User: The target is bis(5'-nucleosyl)-tetraphosphatase (symmetrical) from Eubacteriales.

Target sequence: MTIDEIKSKLEKTLSKKRFKHSVGVMETAVELALINDVDRDKAAISGLLHDCAREVKGAEAFKACEKYGICIDEISRIQPSLLHGSIGAEIAKEEYGIKDPHILQAIKYHTTGRADMDMLEKIIFIADYIEPGRNFQGVEEARKEAFKNIDRVMLMALDKTISHIIEKKGLIHVDAINARNFILSHAIKCE

Starting nanobody, numbered sequentially: QVQLVESGGALVQPGGSLRLSCAASGFTNKGYIMRWYRQAPGKEREWVAAIMMLTRIITYEDSVKGRFTISRDDARNTVYLQMNSLKPEDTAVYYCAALVPERRGGSGSTNQVTHWGQGTQVTVSS

Backbone model:
């Protein structure tokens, strides 16, 4: 499918707000890909489709996991909103014909990150965090840093997310912890 | 055939203002990033400001934030750098640069290429 065909199909399945966000993430991902020497079309497709399962909620999320054979970890069973990455990767594959494993991985892990993310995975995670529609305290500093040092913004985003979960006394997904620890131990040592 | 032409460099007094222009041509799409760099005598070229032409996200180096403003005129394909409250340490050759996606072999992967202007001299001296 072409990017325009994907866009047209996606617009029919997402709310106007979610579709606008998905287009913003696509555009941000393309620009981050330029700076980080990542293929433009892979960044565009991954960003556009990252939230394609966002409207799959509650019992529908569990039913989709059964349909696609997705293993539900203990944390995702309690917080099923974390499943839209995994479900989204399968929808991108089955409904949009996406075969590239790097695109599917970027969709799958955009919610939590993971240890040893490739550059496309980092780009989609960060584009979701900084796209022009986002408006939170510190977003302008995150935007500046994203176009200079994407791993630093990964840490900013993971720190904010983990701190918020601790404040709410919630469960922290182990993939987010592994992502943070990997970046600290491997990527930030050069100053 | 991407071409970038800077203009507007001059000698100015400390505290003065100057506007640099970067006229751009030869782009095949709008998914590129325009940047301003500067190089002071005996120093490495350093990044100053950037504008993302698709999302319009703008970023600045810390030492120029609040004093310099990057903007664009799409009708003229021109990017500007408005420089206010100029200091002697702003003395440098200023370059515009464009980071452009260029496709290889039709529908295959893209290659990112940086195109540079020739530079324009800014001197801040009493």
């Amino acid at each position: 499918m072409t990017i325009d065909e994907i866009k047209s199909k996606l617009e029919k399945t997402l709310s106007k707000k979610r579709f606008k966000h998905s287009v913003g993430v696509m555009e941000t991902a393309v620009e981050l890909a330029l700076i980080n020497d990542v293929d433009r079309d892979k960044a565009a497709i991954s960003g556009l489709l990252h939230d394609c399962a966002r409207e799959v909620k509650g019992a529908e999320a569990f039913k989709a996991c059964e349909k696609y054979g997705i293993c539900i970890d203990e944390i995702s069973r309690i917080q099923p909103s974390l499943l839209h990455g995994s479900i989204g990767a399968e929808i991108a594959k089955e409904e949009y014909g996406i075969k590239d494993p790097h695109i599917l991985q970027a969709i799958k892990y955009h919610t939590t990150g993971r240890a040893d993310m490739d550059m496309l995975e980092k780009i989609i995670f960060i584009a979701d965090y900084i796209e022009p529609g986002r408006n939170f305290q510190g977003v302008e500093e995150a935007r500046k840093e994203a176009f200079k040092n994407i791993d630093r913004v990964m840490l900013m985003a993971l720190d904010k997310t983990i701190s918020h979960i601790i404040e709410k006394k919630g469960l922290i997904h182990v993939d987010a912890i592994n992502a943070r620890n990997f970046i600290l131990s491997h990527a930030i040592k050069c100053e | 055939q991407v071409q970038l032409v800077e203009s507007g460099g001059a000698l100015v007094q400390p505290g003065g203002s100057l506007r640099l222009s970067c006229a751009a041509s030869g782009f095949t799409n709008k998914g590129y990033i325009m940047r301003w760099y500067r190089q002071a005598p005996g120093k490495e070229r350093e990044w100053v400001a950037a504008i993302m032409m698709l999302t319009r996200i703008i970023t600045y180096e810390d030492s120029v934030k609040g004093r310099f403003t990057i903007s664009r005129d799409d009708a003229r394909n021109t990017v500007y750098l408005q420089m206010n409250s100029l200091k002697p340490e702003d003395t440098a050759v200023y370059y515009c640069a464009a980071l452009v996606p260029e496709r290889r072999g039709g529908s295959g992967s893209t290659n990112q290429v940086t195109h540079w202007g020739q530079g324009t001299q800014v001197t801040v001296s009493s």

Model: All structures and binding effects discussed here are computed rather than measured.

User: What does Ile33Phe do in the nanobody's CDR1?

Model: Ile33 rests against target Glu31, Leu34 and Ile35. With phenylalanine, predicted binding is greatly reduced. No reliable pose emerges, possibly because the ring is too large for the space.

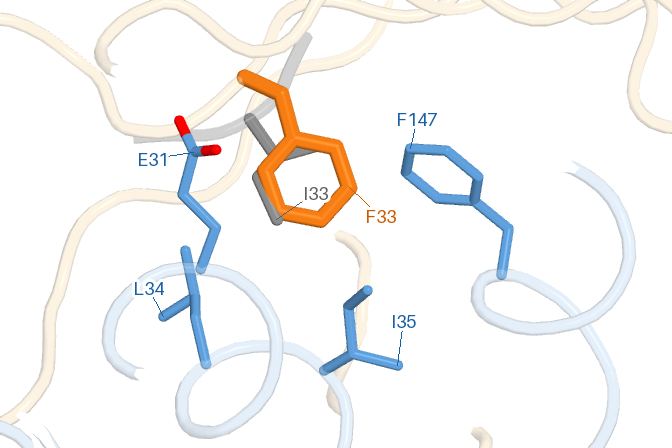
Ile33Phe, with the old side chain gray, the new one orange, and target Glu31, Leu34, Ile35 and Phe147 blue. These views use one predicted model apiece and draw its polar contacts as dashes; the description keeps to bonds found in a majority of the models.

User: What about Leu99Asp with Gly108Lys, both in CDR3?

Model: Leu99 packs against target Leu34 and Ile35, while Gly108 grazes target Asp39. This candidate ranks lower than the start, and its placement is uncertain. Burying a carboxylate against hydrophobic residues is probably costly, though either mutation could contribute.

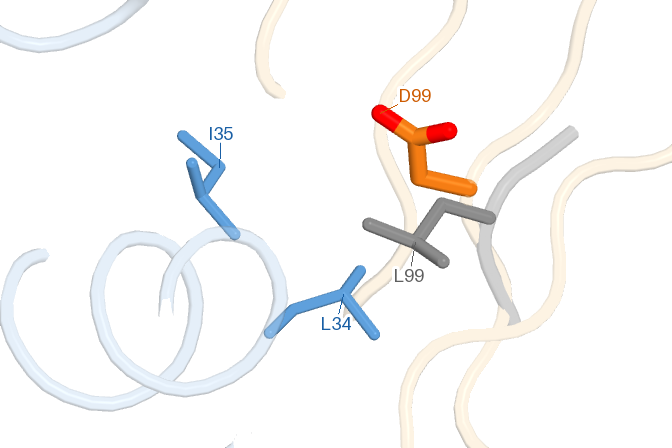
Leu99Asp beside target Leu34 and Ile35.

User: How does Ile33Trp fare?

Model: This again replaces the isoleucine lying on target Glu31, Leu34 and Ile35. It is predicted to destabilize the complex severely. There is no dependable pose to inspect, but tryptophan's bulk is a plausible cause.

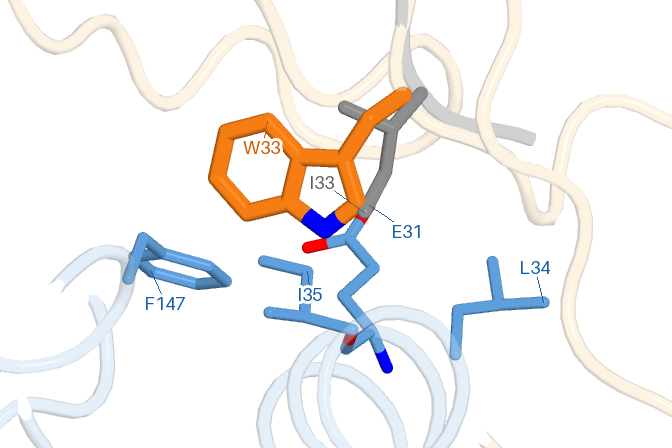
Ile33Trp overlaid on the earlier pose, with target Glu31, Leu34, Ile35 and Phe147.

User: And Gln112Ser in CDR3?

Model: Gln112 contacts target Leu34 and Asp37 and hydrogen-bonds to the backbone of target Val38. Predicted binding is improved, making this candidate the current lead. Ser112 still touches Leu34 and now hydrogen-bonds to that residue's backbone, while its own backbone bonds to Asp37. The shorter side chain may let the loop settle closer.

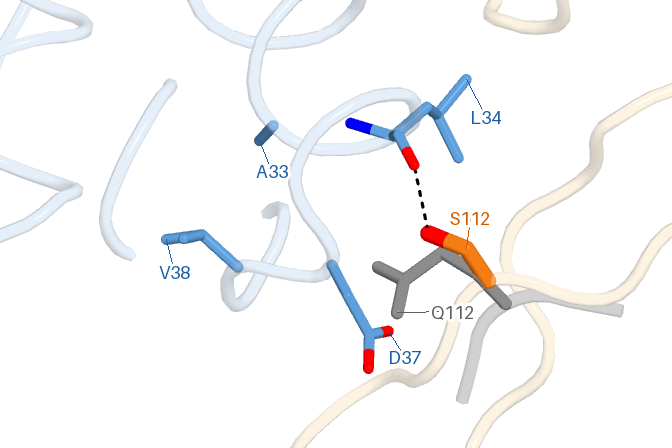
Gln112Ser among target Ala33, Leu34, Asp37 and Val38.

User: What happens with Thr55Trp in CDR2?

Model: Thr55 nestles among target Glu27, Thr28, Glu31 and Pro132, hydrogen-bonding to Glu31 through both backbone and side chain. The candidate ranks far below the current lead and cannot be placed with confidence. Tryptophan removes the hydroxyl and probably overfills the site.

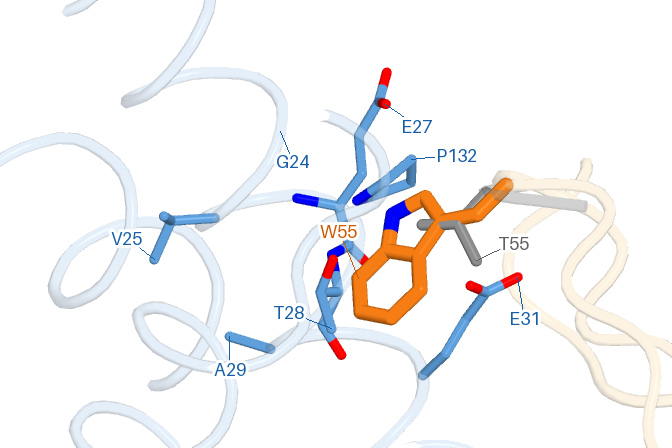
Thr55Trp overlaid on the earlier pose, near target Glu27, Thr28, Glu31 and Pro132.

User: What about Ile58Thr, also in CDR2?

Model: Ile58 has no consistent contact with the target. Predicted binding is essentially unchanged, so the mutation is not kept. Threonine only brushes target Phe147, suggesting a peripheral position.

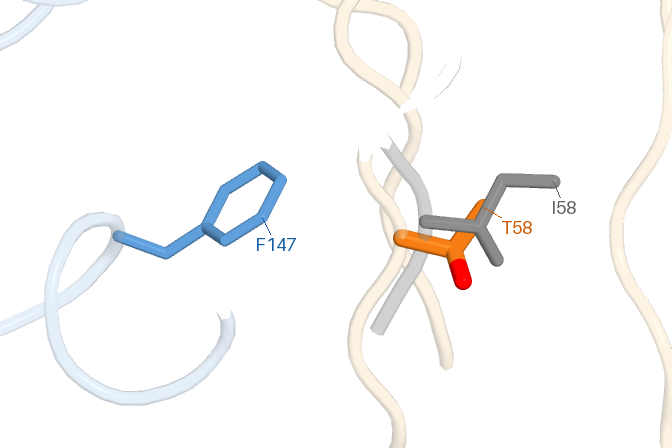
Ile58Thr with target Phe147.

User: How does Ile33Arg compare?

Model: Ile33's target neighbors are the acidic Glu31 and the hydrophobic Leu34 and Ile35. The arginine candidate is expected to be a much weaker binder, and no convincing pose appears. Its length and charge probably suit the hydrophobic pair too poorly for any attraction to Glu31 to compensate.

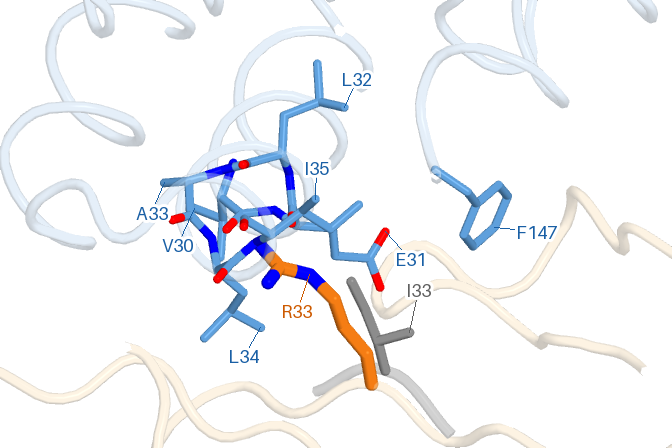
Ile33Arg overlaid on the earlier pose, near target Glu31, Leu34, Ile35 and Phe147.

User: And Ile33Asn together with Leu54Met?

Model: Ile33 covers that same patch, while Leu54 in CDR2 lies against target Glu27 and Glu31, its backbone bonding to the latter. Predicted binding is sharply reduced, with no trustworthy pose. Asparagine may be too polar for the patch, but its effect cannot be separated from methionine's.

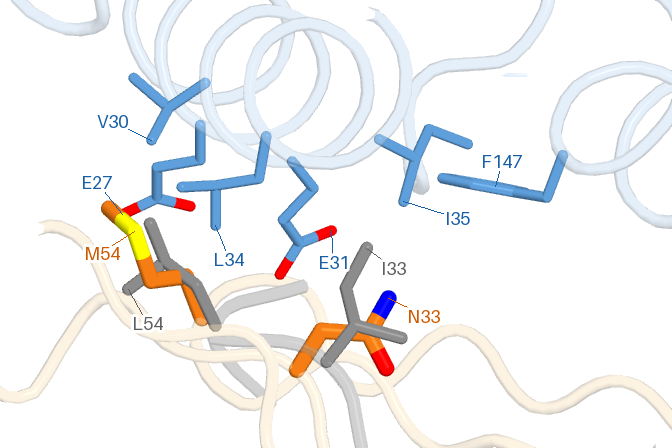
Ile33Asn and Leu54Met with target Glu27, Val30, Glu31, Leu34 and Ile35.

User: What do Asn29Asp and Asn111Arg do together?

Model: Asn29 in CDR1 lightly touches target Arg40, and Asn111 in CDR3 skims target Asp37. The pair is predicted to stabilize the complex greatly, and both join the current lead. Asp29 packs against Arg40 and forms a salt bridge with it, whereas Arg111 still only skims Asp37. Elsewhere, binder Thr110 gains a hydrogen bond to target Asp39, and binder Leu54 loses its packing against target Glu31. The salt bridge is the likeliest explanation, although neither mutation is assessed alone.

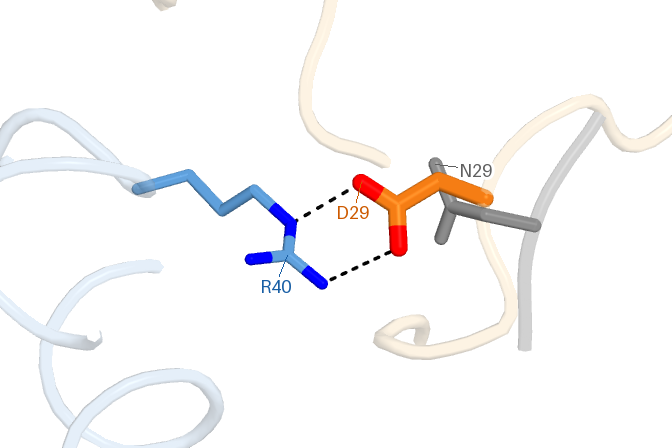
Asn29Asp beside target Arg40.

User: What about Lys30Asp next door?

Model: Lys30 makes no lasting target contact. This candidate ranks about level with the current lead, which stays. Asp30 hardly reaches target Arg40, so a second acid here seems to add little.

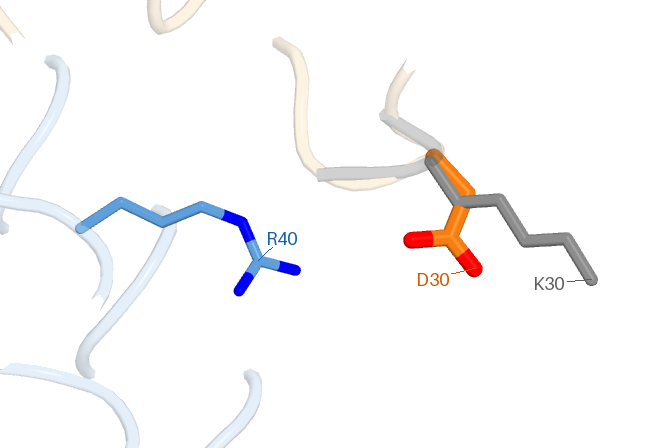
Lys30Asp with target Arg40.

User: And Met53Ser in CDR2?

Model: Met53 hydrogen-bonds through its backbone to target Glu31. The serine candidate ranks higher and becomes the current lead. Ser53 only grazes Glu31, and binder Ile33 stops packing against that residue too, so the contacts do not explain the gain.

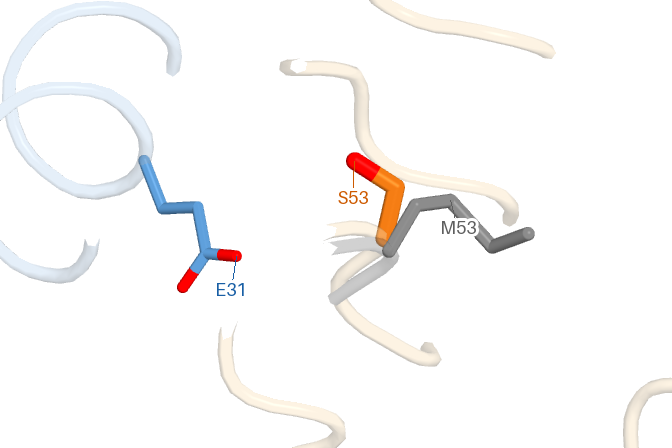
Met53Ser beside target Glu31.

User: How does Leu54Ile fare?

Model: Leu54 now sits against target Glu27 and Val30, with a backbone hydrogen bond to target Glu31. A much weaker binder is expected. Isoleucine keeps the Glu27 contact and the bond but loses Val30, perhaps because branching nearer the backbone changes its reach.

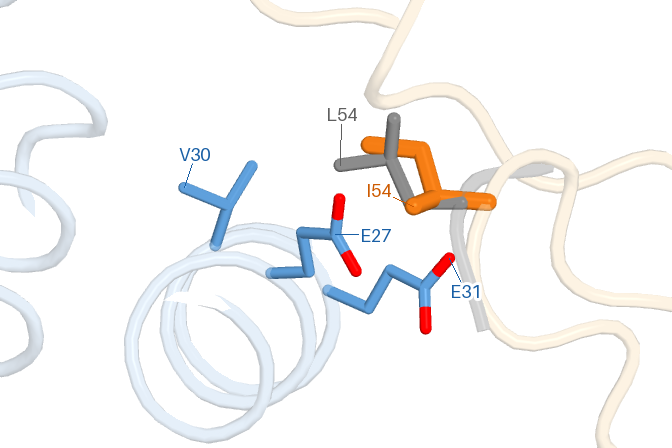
Leu54Ile with target Glu27, Val30 and Glu31.

User: What does Ser53Lys do?

Model: Ser53 has just a glancing contact with target Glu31. Lysine is predicted to destabilize the complex strongly. The backbone bond to Glu31 returns, binder Ile33 and Leu54 regain packing there, and binder Ile57 meets target Pro132. However, binder Asp29 and Pro101 stop packing against target Arg40, and binder Thr110 loses its backbone bond to target Asp39. A long side chain here may tilt the nanobody away from those residues.

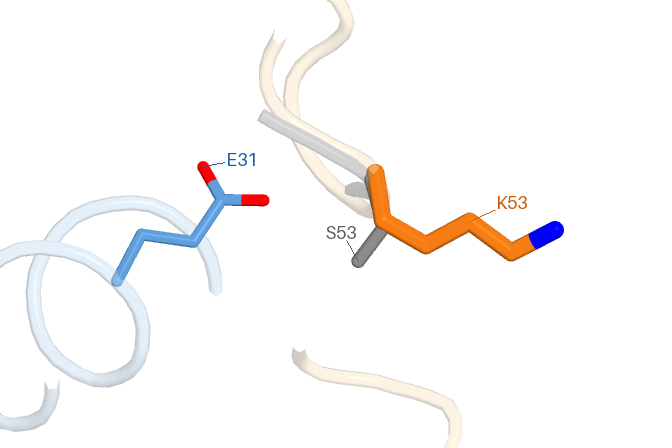
Ser53Lys beside target Glu31.

User: And Ile58Arg with Pro101Ser?

Model: Ile58 now brushes target Lys144, and Pro101 in CDR3 rests on target Leu34 and Arg40. Predicted binding is about the same, and neither mutation is kept. Arg58 finds no steady partner, while Ser101 retains only Arg40, suggesting that proline's contact with Leu34 is dispensable.

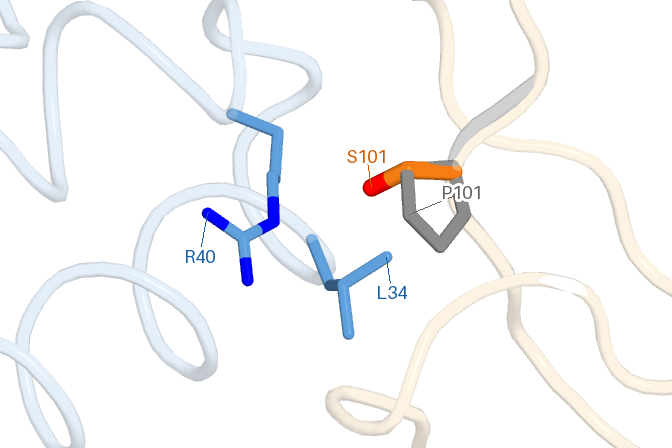
Pro101Ser with target Leu34 and Arg40.

User: What about Arg35Leu in CDR1?

Model: Binder Arg35 scarcely touches target Ile35. The candidate ranks alongside the current lead without replacing it. Leucine makes no consistent contact, so this position probably contributes little.

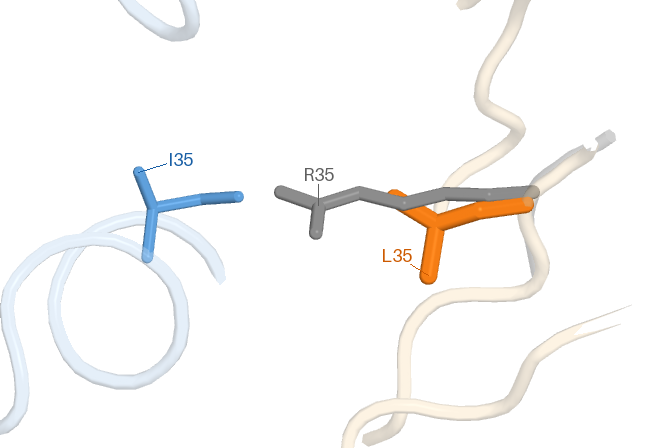
Arg35Leu near target Ile35.

User: How do Arg103Lys and Arg111Gly in CDR3 compare?

Model: Arg103 forms a salt bridge with target Asp41, and Arg111 grazes target Asp37. Predicted binding is greatly reduced. Lys103 loses the bridge, while Gly111 still grazes Asp37. Binder Thr110 loses hydrogen bonds to target Asp39 and Arg40, and binder Ser112 stops packing against Asp37. New salt bridges, from binder Asp62 to target Lys144 and binder Arg104 to Asp37, apparently cannot compensate. Arg103 may anchor the loop, though glycine's flexibility could also loosen it.

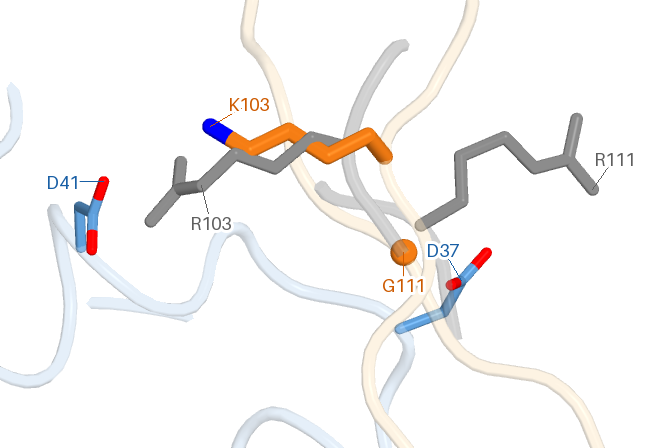
Arg103Lys and Arg111Gly with target Asp37 and Asp41.

User: Which candidate ranks highest overall?

Model: The one carrying Asn29Asp, Met53Ser, Asn111Arg and Gln112Ser. It has a confidently modelled interface and is expected to be a much stronger binder than the start.

Final sequence: QVQLVESGGALVQPGGSLRLSCAASGFTDKGYIMRWYRQAPGKEREWVAAIMSLTRIITYEDSVKGRFTISRDDARNTVYLQMNSLKPEDTAVYYCAALVPERRGGSGSTRSVTHWGQGTQVTVSS

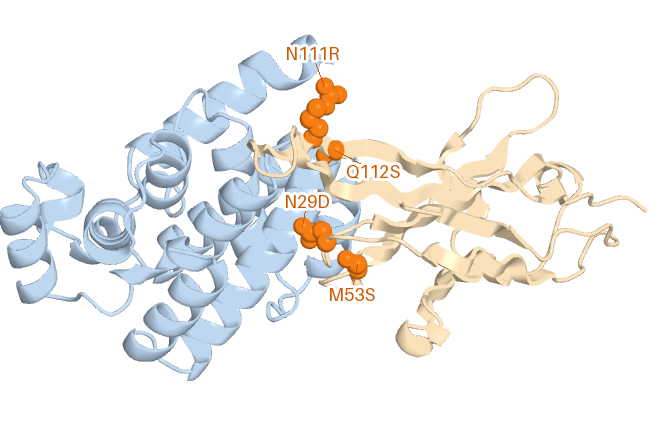
The final complex, with the target pale blue, the binder pale orange, and side chains that differ from the start as orange spheres.

User: What does this target want from a binder?

Model: The predictions favor medium-sized aliphatic side chains, binder Ile33 and Leu99, over Leu34 and Ile35 on the target's helix. Along the same helix, they favor binder Leu54 reaching target Val30, and a small, hydroxyl-bearing Thr55 bonding to target Glu31. Binder Trp47, Met52, Ile57 and Thr59, which no candidate varies, cover the target's helical stretch from Arg143 to Lys148.

Around target Asp37 to Asp41, the predictions favor matched charges and hydrogen bonds: an acid at binder position 29 facing target Arg40, arginine at 103 facing target Asp41, and small polar residues at 110 and 112. The evidence for 29 and 103 comes from paired mutations, so Arg111 is worth retaining with them.

They disfavor bulky or charged replacements at binder position 33, tryptophan at 55, isoleucine at 54, long side chains in place of Ser53, and probably an acid at 99. The mutations at binder positions 30, 35, 58 and 101 make little predicted difference.